Client: The target is an SprT-like domain-containing protein from Alphaproteobacteria.

Target sequence: MQLQCTMINCPIRNRREGSFPLSVESLAKGHRRIGTVREIAERWGLANRLSRAADLEPAFREMLDCAVVVSRRARTLAGSAYTKERRIVLNARLLERGRERDRDATFLHECAHVLADIFHDRPCRHGDRWREMMRLLGEVPNVRHRIPYLSREANAKIIWRCTGCAQAYHYVRRPRRKIKDCYCADCGPENGRLREEIPE

Starting minibinder: MLLLSDLFPEDVEFDDIDELEAAIELREKEGGFSEAIKVARKVKAKLEAGEEPDDDDLEYIYQILQFLNPKKRIRFRGADYDDQ

The predicted pose of the binder on its target:
Amino acid sequence: MQLQCTMINCPIRNRREGSFPLSVESLAKGHRRIGTVREIAERWGLANRLSRAADLEPAFREMLDCAVVVSRRARTLAGSAYTKERRIVLNARLLERGRERDRDATFLHECAHVLADIFHDRPCRHGDRWREMMRLLGEVPNVRHRIPYLSREANAKIIWRCTGCAQAYHYVRRPRRKIKDCYCADCGPENGRLREEIPE
Amino acid sequence: MLLLSDLFPEDVEFDDIDELEAAIELREKEGGFSEAIKVARKVKAKLEAGEEPDDDDLEYIYQILQFLNPKKRIRFRGADYDDQ
């Protein structure tokens, strides 16, 4: 199963999750459709990369017909693939000038998910089947991104700091468990008390 | 495919929400994780419906991942104490 990057922000009359046409489909606040995988691959010069999967029909054709959506709401998530909905979502910050390498790698990562899931008719996650598709597309099958401006540290709004060892715990929004109900494991419940800081 | 490793690129032991749900269910047998399992199931339902999970739910799941981290970086007081 895959994470969906939708959030309804419509009036009651117009509240529709998953509704098409595609530009209206991204009614979740901060989402915008920018084209199909085919169109985006042409626009970004990646069509030859994707064509390496041309023999994987019908997965190849169905991948090319998927919608590509950008999300301004995503913070640390670089991209997502909704294979059942035929949709790929990319963090909008990847589209900023000078970030094309991160953009392209993330796009191909999500295309590999769609290819693998359709071709094998099952969720392939980050297993060997997805890794095969990554390699087919010329990408290293790294599960985790290391994009600095999308790191949790770069996007934290709250820091909890251990008063014993100064270890920082970064949160992009206030955690549900209260600070008083938590402690640093290394320092223990008495010496590992946590203090809240606001990142500079 | 959205996986926990996509959502939380830091030291995450679980690639998907099903593995996380199972791990939380094991801990809930000892108590103190009833809210965590509810949130995990809510996130799972959103993913299955092709919807974006709530940001508050995702941050809570992140705290649970920190608790479940084999390095044991953060702990919860009470029923979630280390001896459970």
């Amino acid at each position: 199963m895959q994470l969906q990057c939708t959030m309804i922000n419509c009036p009651i009359r117009n509240r529709r999750e998953g509704s098409f046409p595609l530009s209206v489909e991204s009614l979740a606040k901060g989402h915008r459709r920018i084209g199909t995988v085919r169109e985006i691959a042409e626009r970004w010069g990646l069509a030859n990369r994707l064509s390496r999967a041309a023999d994987l029909e019908p997965a190849f054709r169905e991948m090319l017909d998927c919608a590509v959506v950008v999300s301004r709401r995503a913070r640390t998530l670089a991209g997502s693939a909704y294979t059942k909905e035929r949709r790929i979502v990319l963090n909008a910050r990847l589209l900023e000038r000078g970030r094309e390498r991160d953009r392209d790698a993330t796009f191909l990562h999500e295309c590999a998910h769609v290819l693998a899931d359709i071709f094998h008719d099952r969720p392939c996650r980050h297993g060997d089947r997805w890794r095969e598709m990554m390699r087919l597309l010329g990408e290293v099958p790294n599960v985790r991104h290391r994009i600095p401006y999308l790191s949790r540290e770069a996007n934290a709004k709250i820091i909890w700091r251990c008063t014993g060892c100064a270890q920082a715990y970064h949160y992009v929004r206030r955690p549900r468990r209260k600070i008083k109900d938590c402690y640093c494991a290394d320092c223990g419940p008495e010496n590992g008390r946590l203090r809240e800081e606001i990142p500079e | 495919m959205l996986l926990l490793s996509d959502l939380f690129p830091e030291d995450v032991e679980f690639d998907d929400i099903d593995e996380l749900e199972a791990a939380i269910e094991l801990r809930e047998k000892e108590g103190g994780f009833s809210e965590a399992i509810k949130v995990a199931r809510k996130v799972k339902a959103k993913l299955e419906a092709g919807e974006e999970p709530d940001d508050d739910d995702l941050e809570y799941i992140y705290q649970i991942l920190q608790f479940l981290n084999p390095k044991k970086r953060i702990r919860f007081r009470g029923a979630d104490y280390d001896d459970q």

Consultant: Every structure and outcome here is a computed view of the interface, not a laboratory measurement.

Client: The first variant has binder swaps Glu52→His, Arg73→Trp and Ile74→Glu. Glu52 touches target His31 and pairs with the target's own Arg73. Binder Arg73 bonds backbone to backbone with target Ala185, and Ile74 rests on target Cys182. Does it bind more tightly than its parent, the starting design?

Consultant: No, far less tightly in the prediction, and no reliable pose emerges. Putting a charge on a hydrophobic strand contact may hurt, as may losing a salt bridge, but the swaps can't be separated.

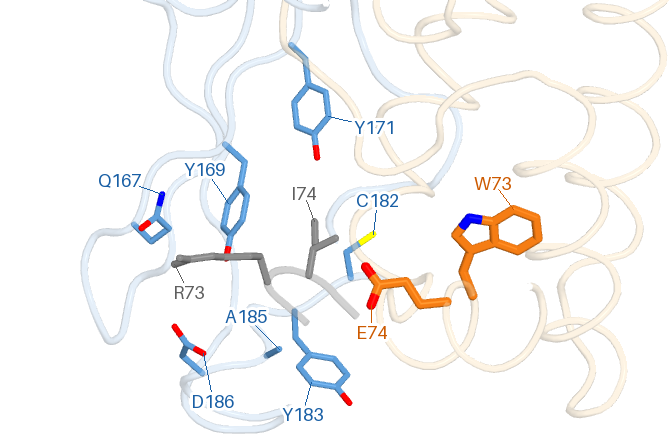
Ile74→Glu and Arg73→Trp overlaid on the parent's pose, with old side chains gray, new ones orange and target residues, including Cys182 and Ala185, blue. Throughout, dashed lines are the polar contacts of just the one model drawn; a bond that most other predictions lack is treated as absent in the text.

Client: Binder loop residue Val12 only grazes target Arg144. What's the binding outcome of Val12→Ile?

Consultant: A predicted reduction, so the parent stays. The pose becomes uncertain, which so faint a contact doesn't explain.

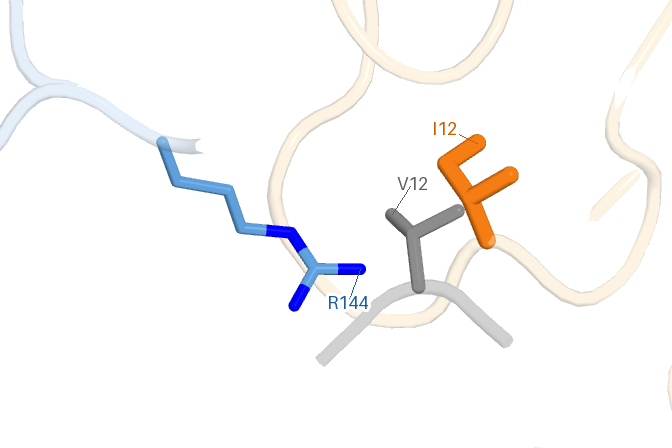
Val12→Ile beside target Arg144.

Client: Binder Leu26, in the first helix, has no steady target contact, while Ile74 meets target Cys182. Is Leu26→Arg with Ile74→Met expected to increase affinity?

Consultant: Yes, an increase is expected, and this becomes the parent. Arg26 makes no lasting contact, but Met74 reaches target Trp160 and Tyr169 as well as Cys182. A longer, flexible hydrophobic chain plausibly suits that aromatic patch, though neither swap is tested alone.

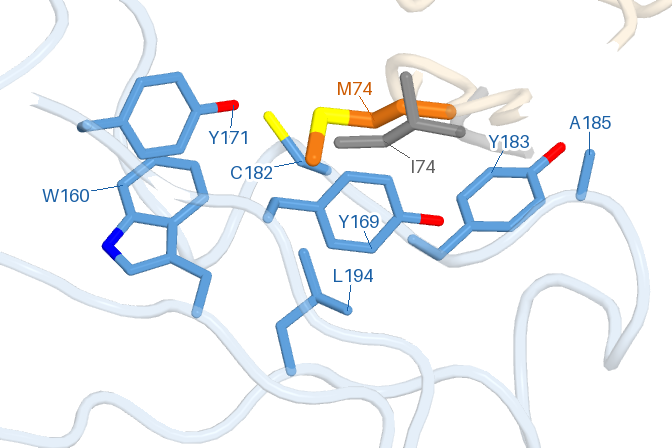
Ile74→Met among target Trp160, Tyr169 and Cys182.

Client: Binder Glu59, in the third helix, forms a salt bridge with target Arg152, bonds to the Val172 backbone and lies against Tyr171, Arg173 and Pro175. Binder loop residue Arg77 bonds to the target backbone at Lys180, Asp181 and Pro189, and leans on Tyr183. Does Glu59→Phe with Arg77→Asn bind more tightly than the parent?

Consultant: No, predicted binding is far weaker, with no dependable pose. Phenylalanine can't reproduce glutamate's polar bonds, and asparagine lacks arginine's reach. Either loss could be responsible.

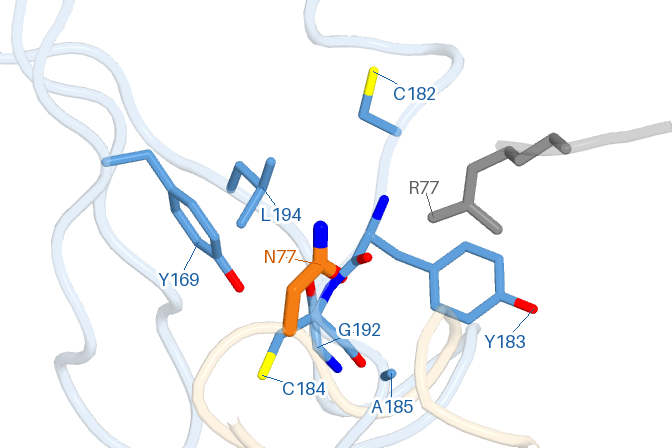
Arg77→Asn overlaid on the parent's pose, near target Cys182, Tyr183 and Cys184.

Client: In the binder's loops, Asp6 brushes target Leu77, Gly79, His109 and His126, and the Gly32 backbone bonds to target Arg177. What's the outcome of Asp6→Tyr with Gly32→Gln?

Consultant: A large predicted reduction. Tyr6 lies against target His145, binder Ser5 gains target Val143, and binder Met74 gains target Leu194. But Gln32 loses the Arg177 bond and binder Leu2 leaves target Leu77. The loops may be rearranging unfavorably, so new contacts alone don't mean progress.

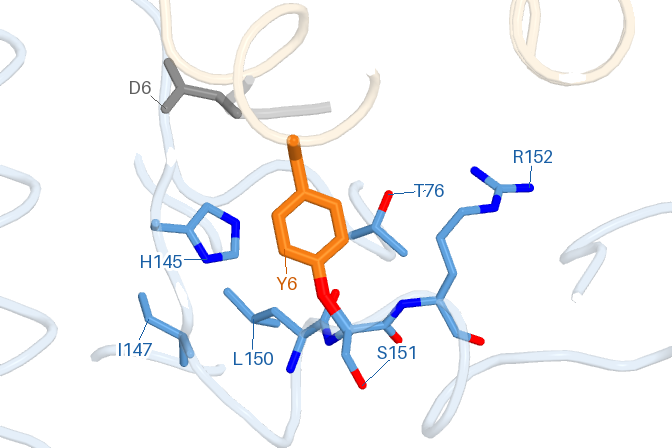
Asp6→Tyr near target His145 and Arg152, with the parent overlaid on the new pose.

Client: In this parent, the binder's Val12 backbone bonds to target Arg144, while its Glu25 and Glu28 have no regular target partners. Are Val12→Ile, Glu25→Lys and Glu28→Phe together expected to increase affinity?

Consultant: Yes, an increase is expected, and all three carry forward. Ile12 only skims Arg144, Lys25 and Phe28 make no steady contact, and binder Glu52 gains a salt bridge with target Arg73. Since Val12→Ile alone fares worse in the starting design, the accompanying swaps or the changed parent probably matter, perhaps indirectly.

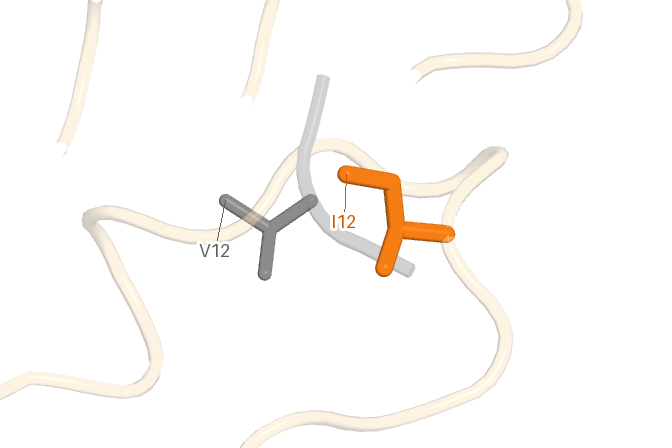
Val12→Ile with the parent overlaid on the new pose and no target residue close enough to draw.

Client: Binder Ala49 grazes target Glu85, and binder Tyr62 rests on target Arg152 and Tyr171. Binder Arg73 bonds through its backbone to target Tyr169 and Ala185. Does a variant with Ala49→Arg, Tyr62→Trp and Arg73→Val bind more tightly?

Consultant: No, less tightly, as modelled. Arg49 hardly reaches Glu85, and Trp62 keeps the same partners. Val73 holds Ala185 but loses the Tyr169 bond, while binder Tyr60 loses target Arg177. Those losses may contribute, but no single swap can be blamed.

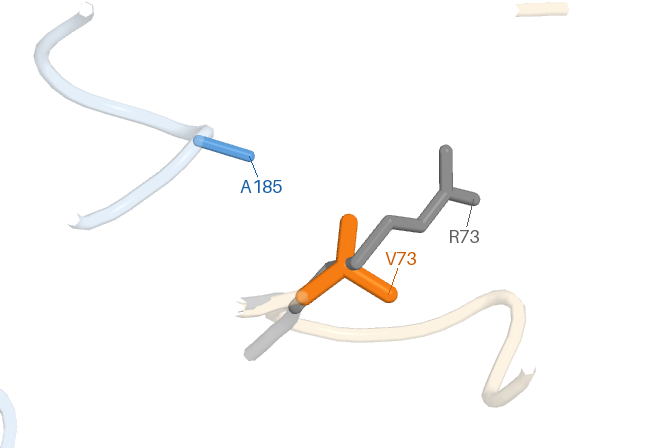
Binder Arg73→Val beside target Ala185.

Client: Ile37, in the binder's second helix, makes no consistent target contact. What's the binding outcome of Ile37→Leu?

Consultant: No meaningful predicted shift, so the parent stays. Leu37 also lacks a partner, which may explain the tolerance. Elsewhere, binder Leu2 gains target Tyr82 and binder Tyr60 loses target Arg177.

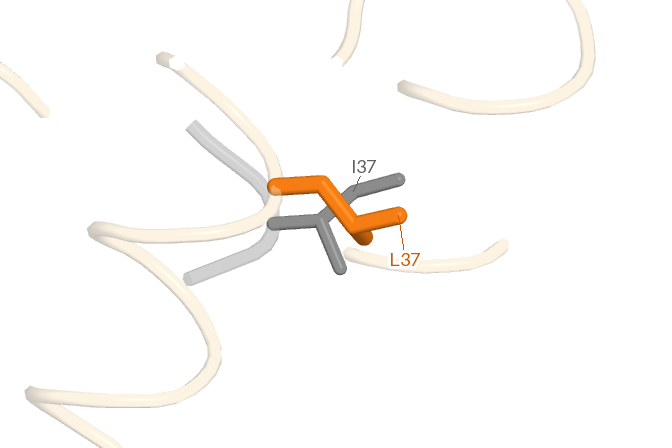
Ile37→Leu, with no target residue near enough to show.

Client: Gln66, in the binder's third helix, touches target Tyr169 and Tyr171 and hydrogen-bonds to the latter. Is Gln66→Met expected to increase affinity?

Consultant: No; no change is expected, and it isn't kept. Met66 retains only Tyr169. Binder Leu2 gains target Tyr82 and binder Arg73 pairs with target Asp186, possibly offsetting the lost bond.

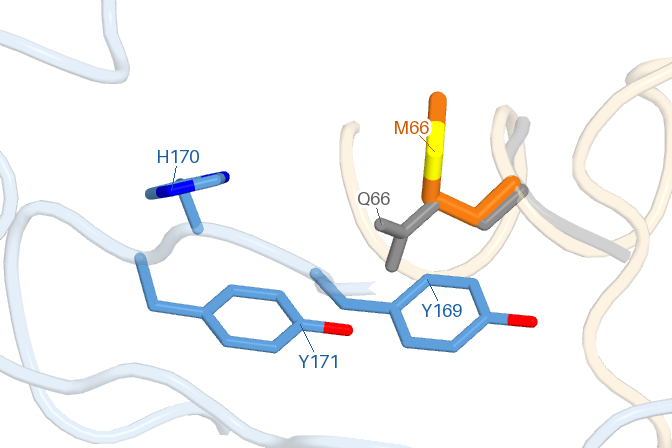
Gln66→Met beside target Tyr169, His170 and Tyr171.

Client: Binder loop residue Lys72 lies against target Gln167. Does the Lys72→Leu variant bind more tightly than the parent?

Consultant: No, about as tightly in the prediction, so lysine stays. Leu72 touches target Tyr169 and bonds to it through the backbone, but binder Arg73 loses its own bond there and binder Met74 loses target Trp160. It looks like an even trade.

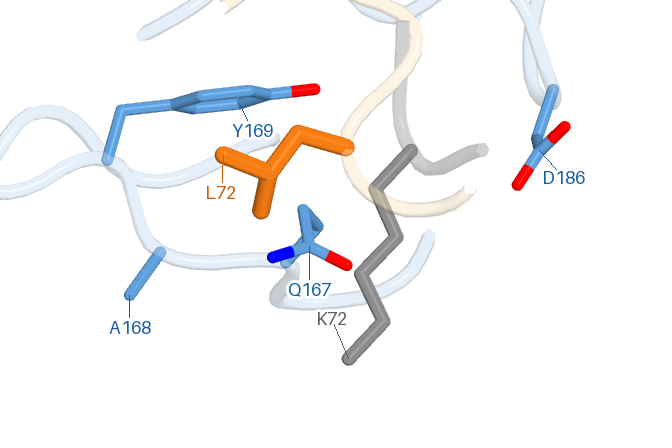
Lys72→Leu near target Gln167 and Tyr169.

Client: Binder Leu2 lightly touches target His126, and binder Leu7 skims target Leu77 and Arg152. Asp55, in the binder's third helix, forms salt bridges with target Arg73 and Arg173. What comes of Leu2→Lys, Leu7→Trp and Asp55→Trp?

Consultant: A large reduction in predicted binding, with no trustworthy placement. Replacing an acid between arginines with a bulky ring is a plausible cause, though the other swaps may contribute.

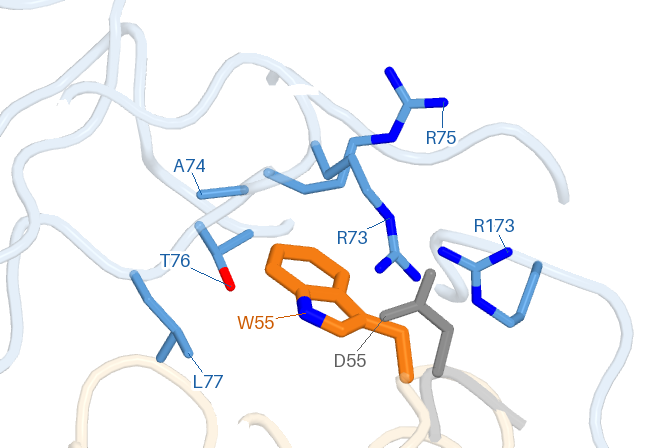
Asp55→Trp overlaid on the parent's pose, near target Arg73 and Arg173.

Client: The backbone of binder loop residue Phe8 bonds to target Arg144, and that of binder Arg73 to target Tyr169 and Ala185. Is Phe8→Ile with Arg73→His expected to increase affinity?

Consultant: No; a decrease is expected. His73 preserves those contacts, but Ile8 loses its hold and binder Tyr60 leaves target Arg177. Phenylalanine may help position its loop, although histidine's effect isn't isolated.

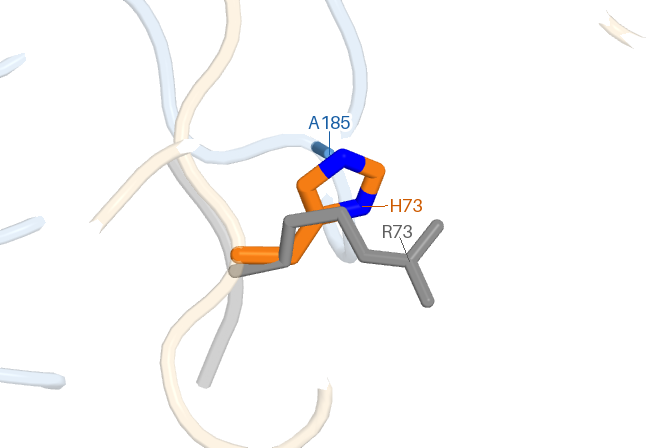
Binder Arg73→His beside target Ala185.

Client: Leu2, in the binder's opening loop, only brushes target His126. Does Leu2→Glu bind more tightly?

Consultant: No, predicted binding is about the same, and leucine stays. Glu2 has no steady contact, and there is probably little to lose here in this parent.

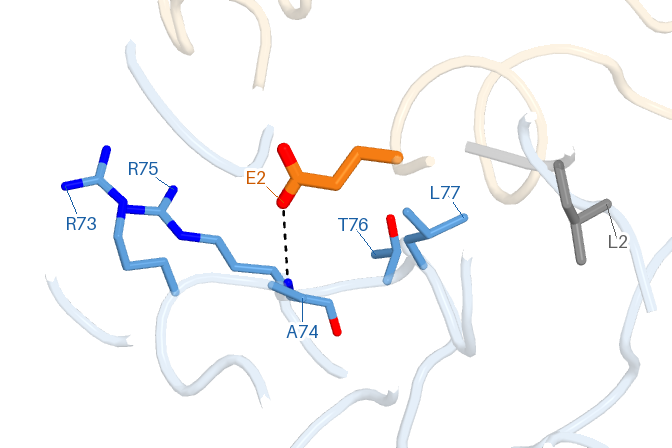
Leu2→Glu near target Arg73, Arg75 and Leu77, with the parent overlaid on the new pose.

Client: Binder Glu59 still pairs with target Arg152 and bonds to Val172. Binder strand residue Arg75 bonds backbone to backbone with target Tyr183 and rests against it and Ala185. What's the outcome of Glu59→Asp with Arg75→Pro?

Consultant: A large predicted reduction, and the pose is unresolved. Aspartate keeps the charge but may fall short of its partners, while proline lacks the backbone hydrogen used in strand pairing. Either could account for it.

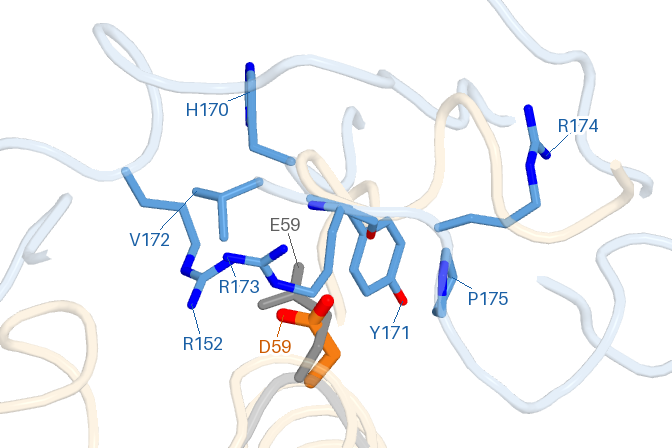
Glu59→Asp overlaid on the parent's pose, near target Arg152, Tyr171 and Val172.

Client: Phe67, in the binder's third helix, has no persistent target contact. Is Phe67→Val expected to increase affinity?

Consultant: Yes, an increase is expected, and the swap is kept. Val67 has no steady partner either. Binder Leu2 gains target Ser80 and Tyr82, and binder Arg73 pairs with target Asp186, while binder Tyr60 and Met74 lose target Arg177 and Trp160, respectively. A smaller side chain may let the binder settle differently, but the contacts give no direct explanation.

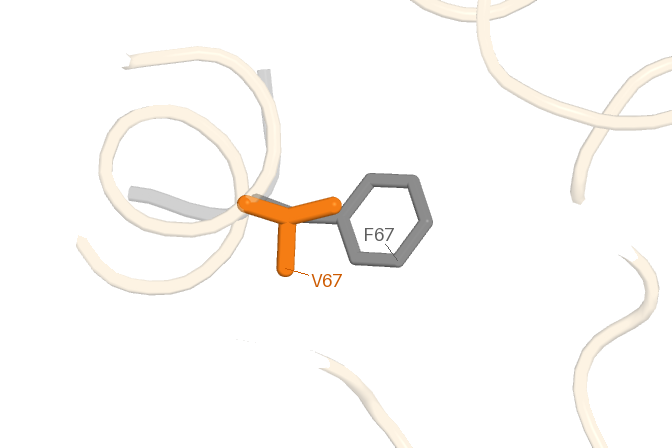
Phe67→Val, with no target residue within drawing range.

Client: Which design is best overall?

Consultant: The one carrying Val12→Ile, Glu25→Lys, Leu26→Arg, Glu28→Phe, Phe67→Val and Ile74→Met. It is predicted to bind far better than the start, with a confidently modelled interface.

Its sequence: MLLLSDLFPEDIEFDDIDELEAAIKRRFKEGGFSEAIKVARKVKAKLEAGEEPDDDDLEYIYQILQVLNPKKRMRFRGADYDDQ

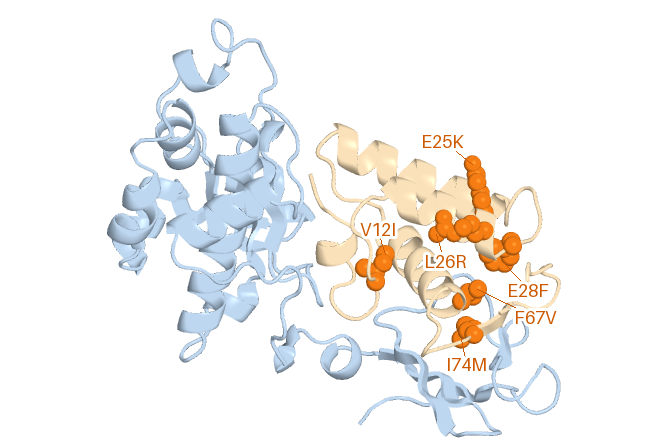
The whole final complex, with the target pale blue, the binder pale orange and side chains that differ from the start as orange spheres.

Client: What does this target want from a binder?

Consultant: The predictions favor an acidic third helix facing the target's arginines: binder Asp55 meets target Arg73 and Arg173, Asp56 meets Arg173, Asp57 meets Arg176, and Glu59 meets Arg152. Alongside them, binder Tyr60, Tyr62 and Gln63 provide aromatic and polar contact around target Tyr171, Arg176 and Arg177.

They also favor backbone pairing from binder Arg73, Arg75 and Arg77 to target Ala185, Tyr183 and Asp181, with hydrophobic Met74 and Phe76 against target Cys182. The binder's opening loop adds leucine contacts and backbone bonds to target Ala81 and Arg144. Positions without steady contacts matter too, with valine preferred over phenylalanine at binder position 67.

The predictions disfavor variants that remove or shorten the acids at binder positions 55 and 59, put an acid or proline in the strand, shorten Arg77, or replace Gly32 or Phe8. Those warnings all come from combined swaps, so each residue's share remains an inference.